Antibody designs against the AbiEi antitoxin

A histidine on a loop, flanked by an arginine and a leucine, is the landmark of this site on the AbiEi antitoxin, a transcriptional regulator of a type IV toxin-antitoxin system from Actinomycetota. The binder was an antibody Fv, numbered here sequentially along each chain. Every structure and every effect on binding described here was computed, not measured.

Target sequence: MPGDRQLLRQSLYRLAAGQAGYFTAAQAIEIGYSYQAQKHHVDHGNWMRVDRGIFRIPEWPTGMNDGLIRWVLWSKNRALVSHDSAAAAHGLGLVNPAKVHLTVPPDFRMDDDVLVLFHRHLPSRDVTAIDGVPITTVLRTAIDTIETHFDEELVASVVADAVDSGAMLLSQLVRRFDELSDEAKPRGERIVNVLGS

Starting design: VH: QVQLQQSGAELVKPGASVKISCKASGYDFTDYDINWVKQRPGKGLEWIGQIYPKDGDTNYNGKFKGKATLTADKSSSTAYMQFSSLTSEDSAVYFCARNADIIFYILAYWGQGTTLTVSS VL: DIQMTQTTSSLSASLGDRVSISCRASQDVNNLLNWYQQKPDGTVKLLIHYASSLESGVPSRFSGSGFGTDYSLTITNLEQEDIATYFCQQAYGELWTFGAGTKLEIK

In silico complex, binder last:
């Protein structure tokens, strides 16, 4: 029935709208697309295959962070964007990561050569989203940058941009310094002293 | 099998204190947050706060800060919520709930609820 | 605070029907939106997280959709066991908030 096919497409497009044009094979099954129908749509160019079981609508408008949501979907929604990828997505500093940085649960077992995975618990206050992409907050991202980068000019650029954007106060950052390793805490203190003077 | 077993119903007078327990089993109690939720008839659900049992870190809804105190006992795998200075507005069903996933999943496993009645 | 609105407080339907329950946020919640089922005996169960991701063990006749401020839970082929109250909840803000619930009854 033509109406039934149009209802499936409308449902698919509503789903894709929240995922930057991406969707999974499992999500398509839930809407009503058999695996045969999925193959048909890929073969006829109606859907782009971007990974095993992950598709994108070709005509979907390109957004700045589109490539990140595919990896959240790859993780079956168990990952969030963090560290250098979160800094870049928040527009903080001069960070330009070669790989996609994700924070995943401690028991997460998948991997990929283009990813850097950080296995840890994060409290709910450290998680937010940009354009439907789960991501660490600016404050958490700043803490992670201090922990993982030795280049203090790079770290200072991230912290300065976080403060200048209004998303974070230096006092909020200092209150989180007991989360830093013994090696990273003096680095954080130096950065805050430079920026606060 | 993850299970959260809550303490039984409480009937108390205004101005009293009460402590509600949530005993966890079927998983490592220290690895997941325990959240607390209030349900009043007709008012829906309100998130009270969460505790991470490994280190005792808490995060409260500002409305409940100073009213509710969240603690956890790692040796008994039990989370607690204590109220002070009870009023009739505190009459509700209270749930504990655990995340399905450490980072992202919210309130995947729920206790059976504890009914609190504050009545003169 | 982010307010969650479920405009329909109760809904009656027949076995086998398809129903949709709406949830609107006062601001964009970036798909950090969950759906819960509360049975008449008071037990609560997570159905959907991240707007559309179905929890393990939840029947495939449940689905979630939406983005931005507008979300919905759809139930197809209604069964007697679907008698419940359904709540949406946002996890985008630091203060998590719930809708007031939509009570589903089967005629």
């Amino acid at each position: 029935m033509p109406g039934d096919r149009q209802l499936l497409r409308q449902s698919l497009y509503r789903l894709a709208a929240g995922q930057a044009g991406y969707f999974t094979a499992a999500q398509a099954i839930e809407i009503g697309y058999s695996y045969q129908a999925q193959k048909h749509h890929v073969d006829h160019g109606n859907w782009m295959r971007v990974d095993r079981g992950i598709f994108r609508i070709p005509e979907w408008p390109t957004g700045m962070n589109d490539g990140l949501i595919r990896w959240v979907l790859w993780s079956k929604n168990r990952a969030l964007v963090s560290h250098d990828s979160a800094a870049a997505a928040h527009g903080l500093g001069l960070v330009n990561p070669a790989k996609v940085h994700l924070t995943v649960p401690p028991d997460f077992r998948m991997d990929d050569d283009v990813l850097v995975l950080f296995h840890r618990h994060l409290p709910s206050r450290d998680v937010t989203a940009i354009d439907g992409v789960p991501i660490t907050t600016v404050l958490r991202t700043a803490i992670d940058t201090i922990e993982t980068h030795f280049d203090e000019e790079l770290v200072a650029s991230v912290v300065a941009d976080a403060v200048d954007s209004g998303a974070m106060l230096l006092s909020q950052l200092v209150r989180r310094f007991d989360e830093l390793s013994d090696e990273a805490k003096p680095r954080g203190e130096r950065i805050v002293n430079v920026l606060g003077s | 099998q993850v299970q959260l077993q809550q303490s039984g119903a409480e009937l108390v007078k205004p101005g009293a204190s009460v402590k509600i327990s949530c005993k966890a089993s079927g998983y490592d109690f220290t690895d997941y947050d325990i959240n607390w939720v209030k349900q009043r008839p007709g008012k829906g659900l309100e998130w009270i706060g969460q505790i991470y049992p490994k280190d005792g870190d808490t995060n409260y809804n500002g409305k409940f800060k100073g009213k509710a105190t969240l603690t956890a006992d790692k040796s008994s795998s039990t989370a607690y919520m204590q109220f002070s200075s009870l009023t009739s507005e505190d009459s509700a069903v209270y749930f504990c709930a655990r995340n399905a996933d450490i980072i992202f999943y919210i309130l995947a496993y729920w206790g059976q609820g504890t009914t609190l009645t504050v009545s003169s | 605070d982010i307010q969650m609105t479920q405009t329909t407080s109760s809904l009656s339907a027949s076995l086998g029907d398809r129903v949709s329950i709406s949830c609107r946020a006062s601001q964009d919640v970036n798909n950090l939106l969950n759906w819960y089922q509360q049975k008449p005996d008071g037990t609560v169960k997570l159905l959907i997280h991240y707007a559309s991701s179905l929890e393990s063990g939840v029947p495939s006749r449940f689905s979630g959709s939406g983005f931005g401020t507008d979300y919905s839970l759809t139930i197809t082929n209604l069964e007697q066991e679907d008698i419940a109250t359904y709540f949406c909840q946002q996890a985008y803000g630091e203060l998590w908030t719930f809708g007031a619930g939509t009570k589903l009854e089967i005629k």

In the starting model, heavy-chain Y52 and I102 lay against that histidine, target H121. In CDR-H3, heavy-chain I103 rested on target L80, T103, V104 and P105, and heavy-chain F104 on target V127 and P134. Heavy-chain D57 and D101 formed salt bridges with target R125 and R78, respectively. The light chain met the target around G18, N77, A129 and G132.

Design 1. Heavy-chain Y52→L + D57→N, both in CDR-H2, made the modelled interaction much weaker than in the starting design. Together they removed the aromatic ring beside target H121 and the negative charge paired with target R125. The variant could not be placed reliably on the target, so its contacts were unknown, and either loss may have mattered.

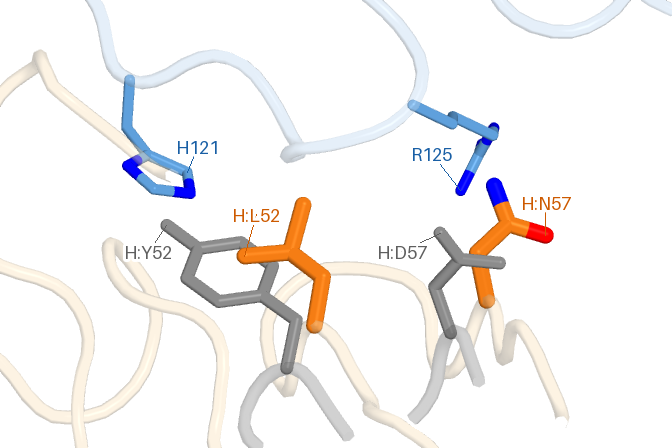
Heavy-chain Y52→L + D57→N near target H121 and R125, with old side chains in gray, new ones in orange and target residues in blue. In every panel, a dashed line is a polar contact in that particular model; the description keeps to bonds found in a majority of the models.

Design 2. Heavy-chain Y52→S + I103→R plus light-chain Y92→W was strongly disfavored by the calculation. Again no dependable binding arrangement emerged. Serine offered little surface to cover target H121, and arginine brought a charge to the largely nonpolar patch around target L80 and P105. In CDR-L3, tryptophan enlarged a ring that had leaned on target A129. These possible costs could not be separated, and the starting design stayed in place.

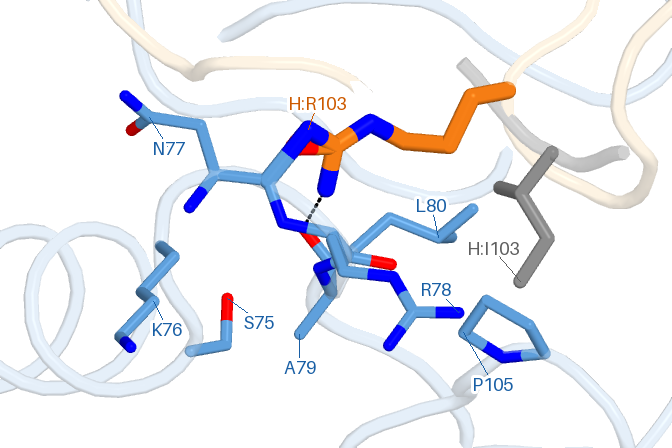
Heavy-chain I103→R with target N77, R78, A79, L80 and P105.

Design 3. Heavy-chain F104→Y plus light-chain N30→S was predicted to be helpful. The tyrosine kept the contact with target V127 but not the one with P134. In CDR-L1, asparagine had touched target A129 and hydrogen-bonded to the backbone of D131 and G132, which the shorter serine only grazed. Elsewhere, heavy-chain I102 reached target T103 and light-chain F67 reached target R14, while heavy-chain D101 came near the like charge of target D107. This mix of gains and losses did not clearly explain the result. Both substitutions were carried forward.

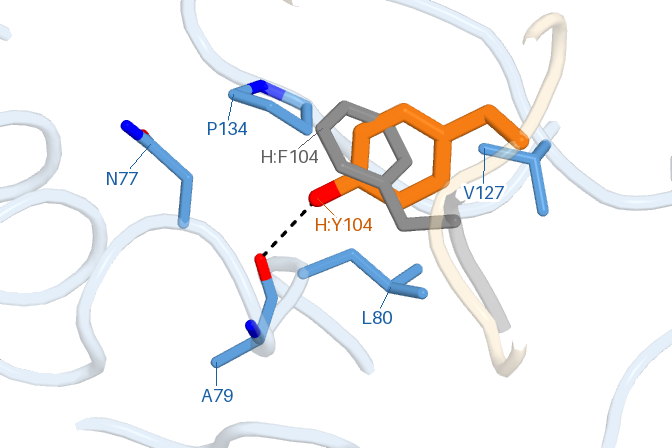
Heavy-chain F104→Y with target N77, A79, L80, V127 and P134.

Design 4. With heavy-chain Y105→N, the modelled interaction was about as strong as in design 3. Neither side chain made a lasting contact with the target from this CDR-H3 position, which probably explained why a large ring could give way to a small amide. Light-chain Y50 lost its hydrogen bond to the backbone of target G132 without evident cost. Design 3 remained the best design so far.

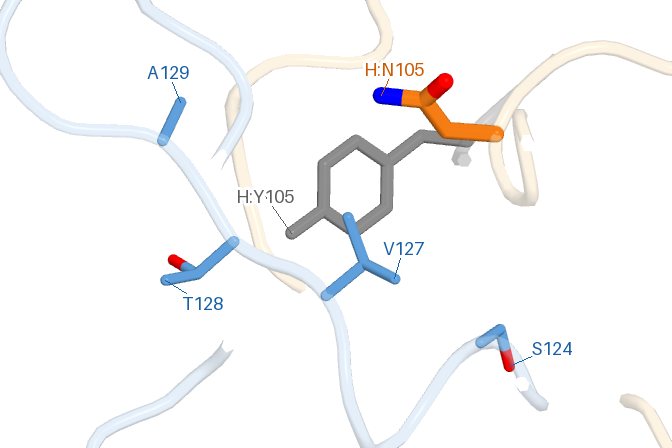
Heavy-chain Y105→N with target S124, V127, T128 and A129.

Design 5. The calculation favored heavy-chain D57→Y + I103→Y + Y105→N over design 3. At heavy-chain position 57, tyrosine still lay against target R125 but gave up the salt bridge. Heavy-chain I103 had by then been resting on target N77 and R78, whereas its replacement settled on L80, a nonpolar partner suited to an aromatic ring. Heavy-chain N105 just brushed target S124. Since that substitution had been neutral alone, the new tyrosines were plausible sources of the gain, though neither was isolated here. All three substitutions were kept.

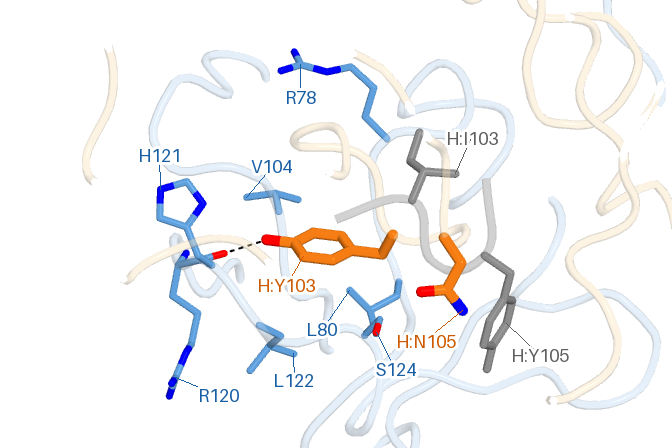
Heavy-chain I103→Y + Y105→N with target R78, L80, R120, H121, L122 and S124.

Design 6. Heavy-chain D101→A made the modelled interaction stronger than in design 5. The aspartate had sat against target P105 and close to the negative charge of D107, while alanine made only a glancing contact with target N77. Relief of repulsion was a reasonable explanation, but an incomplete one, because the antibody shifted and brought heavy-chain D31 near target D107 instead. Heavy-chain Y52 moved from target P123 to H121, and heavy-chain Y57 took up P123. Heavy-chain Y32 left target H121, and heavy-chain D33 lost its hydrogen bond to the backbone of target S124. This became the best design so far.

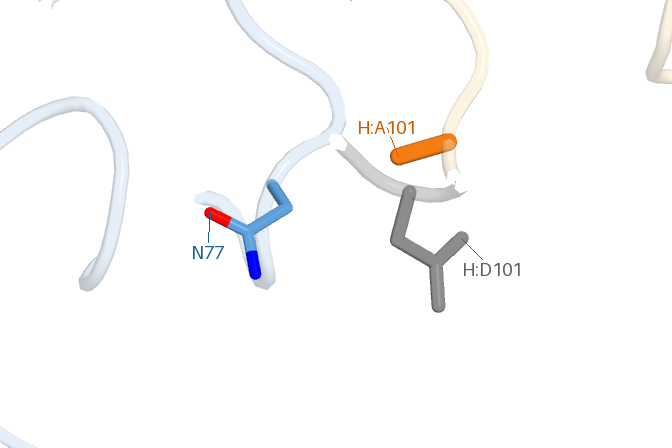
Heavy-chain D101→A near target N77, with the old binder superimposed on the new pose.

Design 7. Heavy-chain I106→G was predicted to be harmless, with no clear benefit either. Neither residue held a contact with the target from this part of CDR-H3, yet the antibody shifted. Heavy-chain Y52 returned from target H121 to P123, heavy-chain Y57 left P123, and heavy-chain D31 drew away from target D107. Heavy-chain D33 regained its bond to the target S124 backbone, and heavy-chain D55 formed a salt bridge with target R125. These exchanges apparently balanced out, and the substitution was not kept.

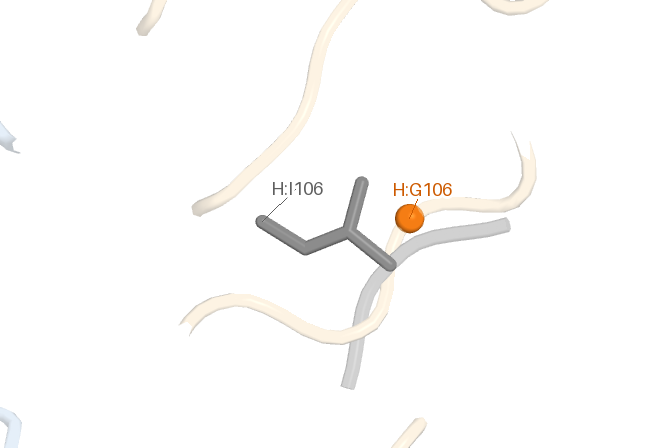
Heavy-chain I106→G, with the old binder superimposed on the new pose and no target residue near enough to draw.

Design 8. Heavy-chain N99→S was predicted to be very harmful relative to design 6. The asparagine had only skimmed target S124, the serine made no consistent contact, and the antibody adopted a different binding arrangement. So small a lost contact did not account for the effect. At the base of CDR-H3, the asparagine may have supported the shape of the loop.

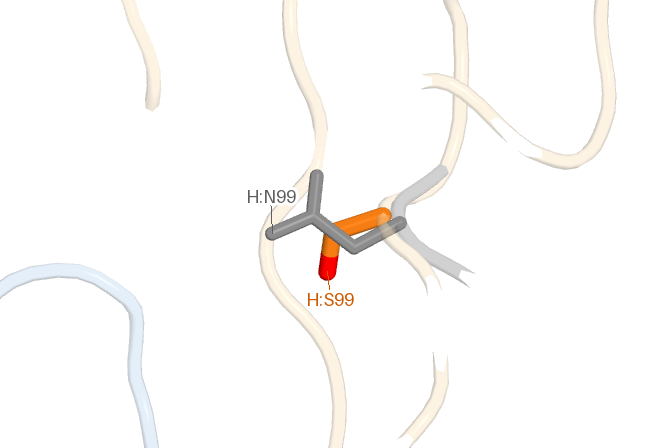
Heavy-chain N99→S, with the old binder superimposed on the new pose and no target residue within drawing range.

Design 9. The modelled interaction became far weaker with heavy-chain Y103→D. In design 6, this tyrosine nestled against target R78, A79, L80 and V127 and hydrogen-bonded to the backbone of R120. With aspartate, the calculation found no trustworthy placement for the antibody. A short, charged side chain probably could neither cover that nonpolar surface nor be buried there cheaply, despite the nearby arginine. As a lone substitution, it gave direct evidence that this position mattered.

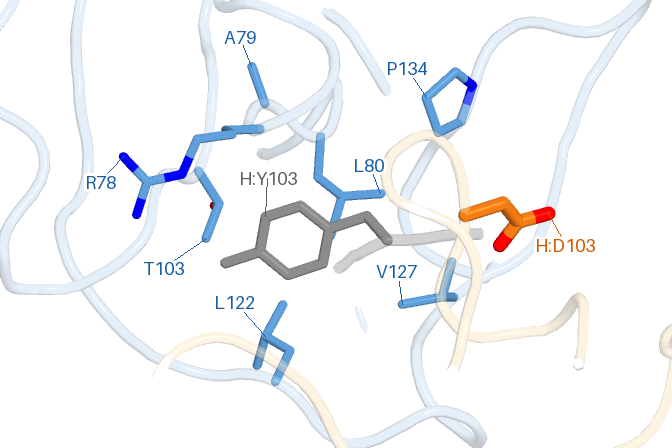
Heavy-chain Y103→D superimposed on the earlier design's pose, with target R78, A79, L80, L122, V127 and P134.

Design 10. Heavy-chain I102→Y + Y103→V plus light-chain L54→S was disfavored against design 6. The tyrosine at heavy-chain position 102 kept isoleucine's contact with target R78 and added P105. The valine next to it only grazed target N77, R78 and H121, giving up the close fit and backbone hydrogen bond of the old ring. In CDR-L2, serine lost leucine's contact with target R14. The antibody also shifted, exchanging heavy-chain Y52 for Y32 at target H121. Valine's short reach was a likely cost, although the other substitutions may have contributed.

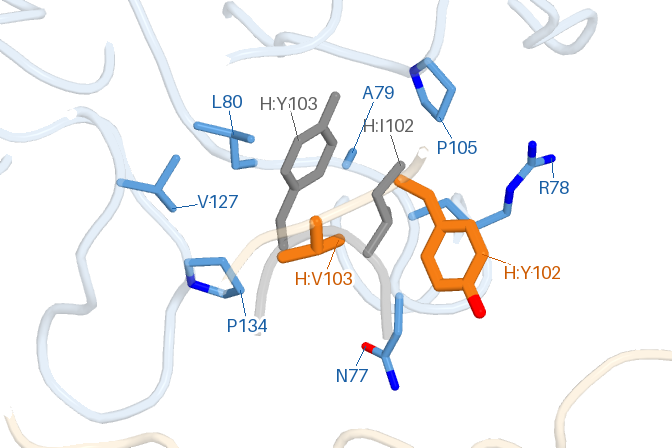
Heavy-chain I102→Y + Y103→V with target N77, R78, L80, P105, V127 and P134.

Design 11. Heavy-chain Y52→D + I102→Y + Y104→F was strongly disfavored by the calculation, and no credible complex was obtained. In design 6, heavy-chain Y104 lay against target N77 and P134 and hydrogen-bonded to N77, while phenylalanine lacked a hydroxyl to offer. Aspartate removed the ring beside target H121, and tyrosine added bulk beside target R78. Phenylalanine at heavy-chain position 104 and tyrosine at 102 had each appeared in designs that did dock, which cast suspicion on Y52→D without isolating it.

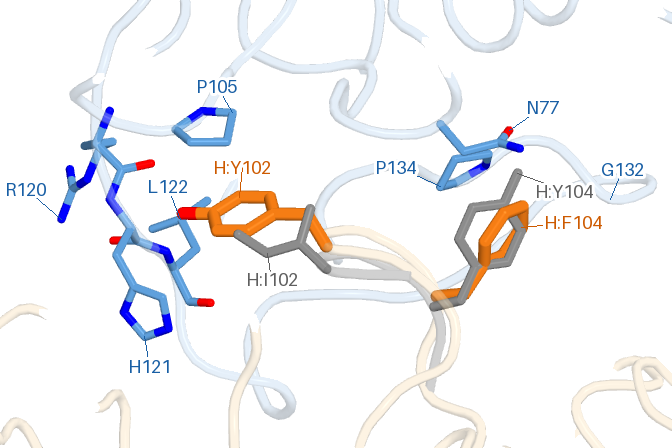
Heavy-chain I102→Y + Y104→F superimposed on the earlier design's pose, with target N77, P105, H121 and P134.

Design 12. Heavy-chain Y52→Q + N59→Q + N105→F weakened the modelled interaction severely, leaving the antibody's position uncertain. Heavy-chain N59 had hardly reached target R125, while heavy-chain Y52 had covered target H121. In the design 6 arrangement, heavy-chain N105 rested on target V127 and hydrogen-bonded to the S124 side chain and to the backbone of S124 and V127. A phenylalanine side chain could not make those bonds. Their loss and the loss of the ring at heavy-chain position 52 were both plausible causes.

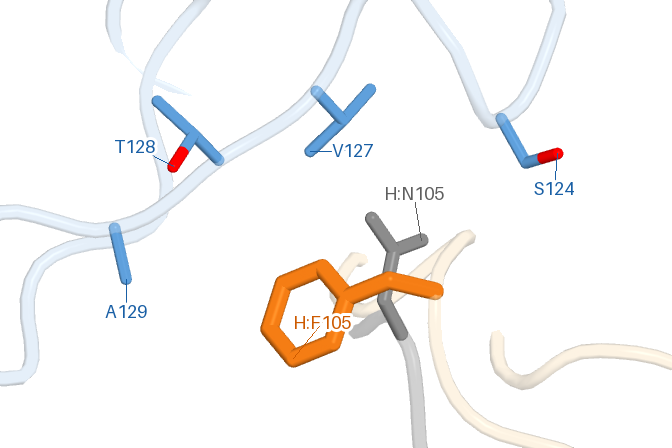
Heavy-chain N105→F with target S124, V127, T128 and A129.

Design 13. Heavy-chain Y103→I + N105→F plus light-chain E94→A was predicted to be very harmful. The antibody bound in a different arrangement, where the isoleucine kept only target R78 among the tyrosine's partners and the phenylalanine found no stable contact. In CDR-L3, alanine lost glutamate's contact with target R125. Isoleucine at heavy-chain position 103 and an aromatic residue at 105 had been workable in the starting design, so any cost from them probably depended on the newer arrangement. None of the substitutions was kept.

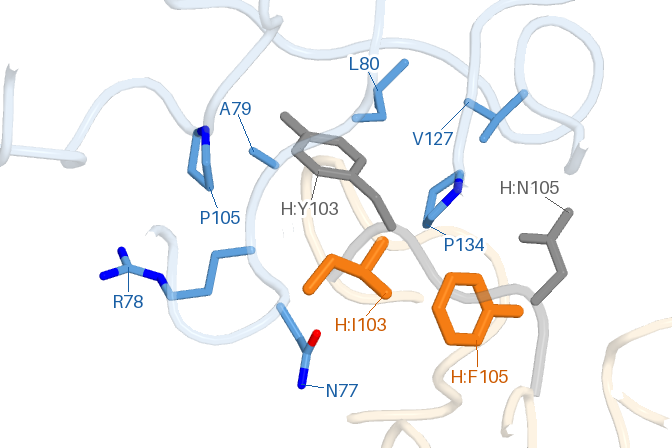
Heavy-chain Y103→I + N105→F with target N77, R78, L80, V127 and P134.

Design 14. Heavy-chain Y57→D left the modelled interaction essentially unchanged from design 6. The tyrosine had rested on target P123, while the aspartate only brushed target H121 and did not recover its original salt bridge with R125. This reversal suggested that the position contributed little in this arrangement. The tyrosine was retained.

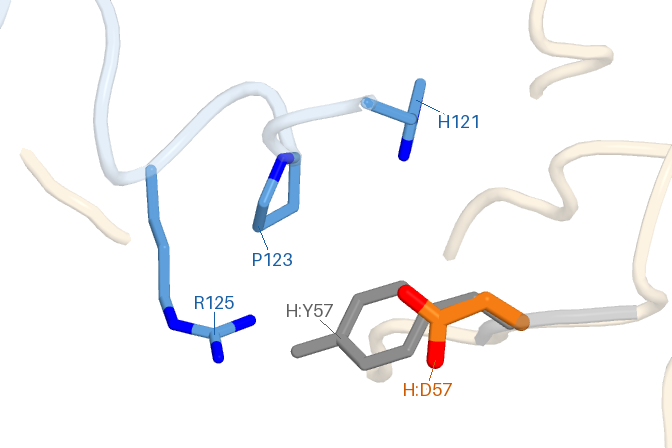
Heavy-chain Y57→D with target H121, P123 and R125.

Design 6 was the best overall, carrying heavy-chain D57→Y + D101→A + I103→Y + F104→Y + Y105→N plus light-chain N30→S. Its interface was modelled with confidence, and its predicted interaction was far stronger than that of the starting design.

Final design: VH: QVQLQQSGAELVKPGASVKISCKASGYDFTDYDINWVKQRPGKGLEWIGQIYPKDGYTNYNGKFKGKATLTADKSSSTAYMQFSSLTSEDSAVYFCARNAAIYYNILAYWGQGTTLTVSS VL: DIQMTQTTSSLSASLGDRVSISCRASQDVSNLLNWYQQKPDGTVKLLIHYASSLESGVPSRFSGSGFGTDYSLTITNLEQEDIATYFCQQAYGELWTFGAGTKLEIK

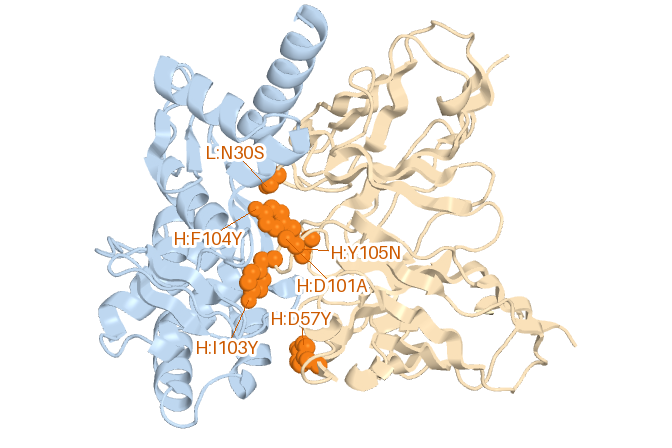
The whole final complex, with the target in pale blue, the binder in pale orange and side chains that differ from the start as orange spheres.

For this target, the predictions favored an interface centered on CDR-H3. The clearest preference was for tyrosine at heavy-chain position 103, large enough to cover target R78, A79, L80 and V127 and able to bond to the R120 backbone. Beside it, the favored design had tyrosine at heavy-chain position 104 for target N77 and P134, and a small amide at 105 for target S124 and V127, though neither showed a benefit alone. Alanine was preferred to aspartate at heavy-chain position 101, and asparagine to serine at 99. Heavy-chain positions 57 and 106 tolerated the alternatives tried.

Around this core, heavy-chain D31 and K54 formed salt bridges with target R78 and D107, respectively, and heavy-chain Q50 and light-chain W96 met target S124. The predictions argued against a charge or a short side chain at heavy-chain position 103 and, less directly, against phenylalanine at 105. They also favored keeping the ring of heavy-chain Y52 by target H121, since every design without it fared far worse, although each carried other substitutions too.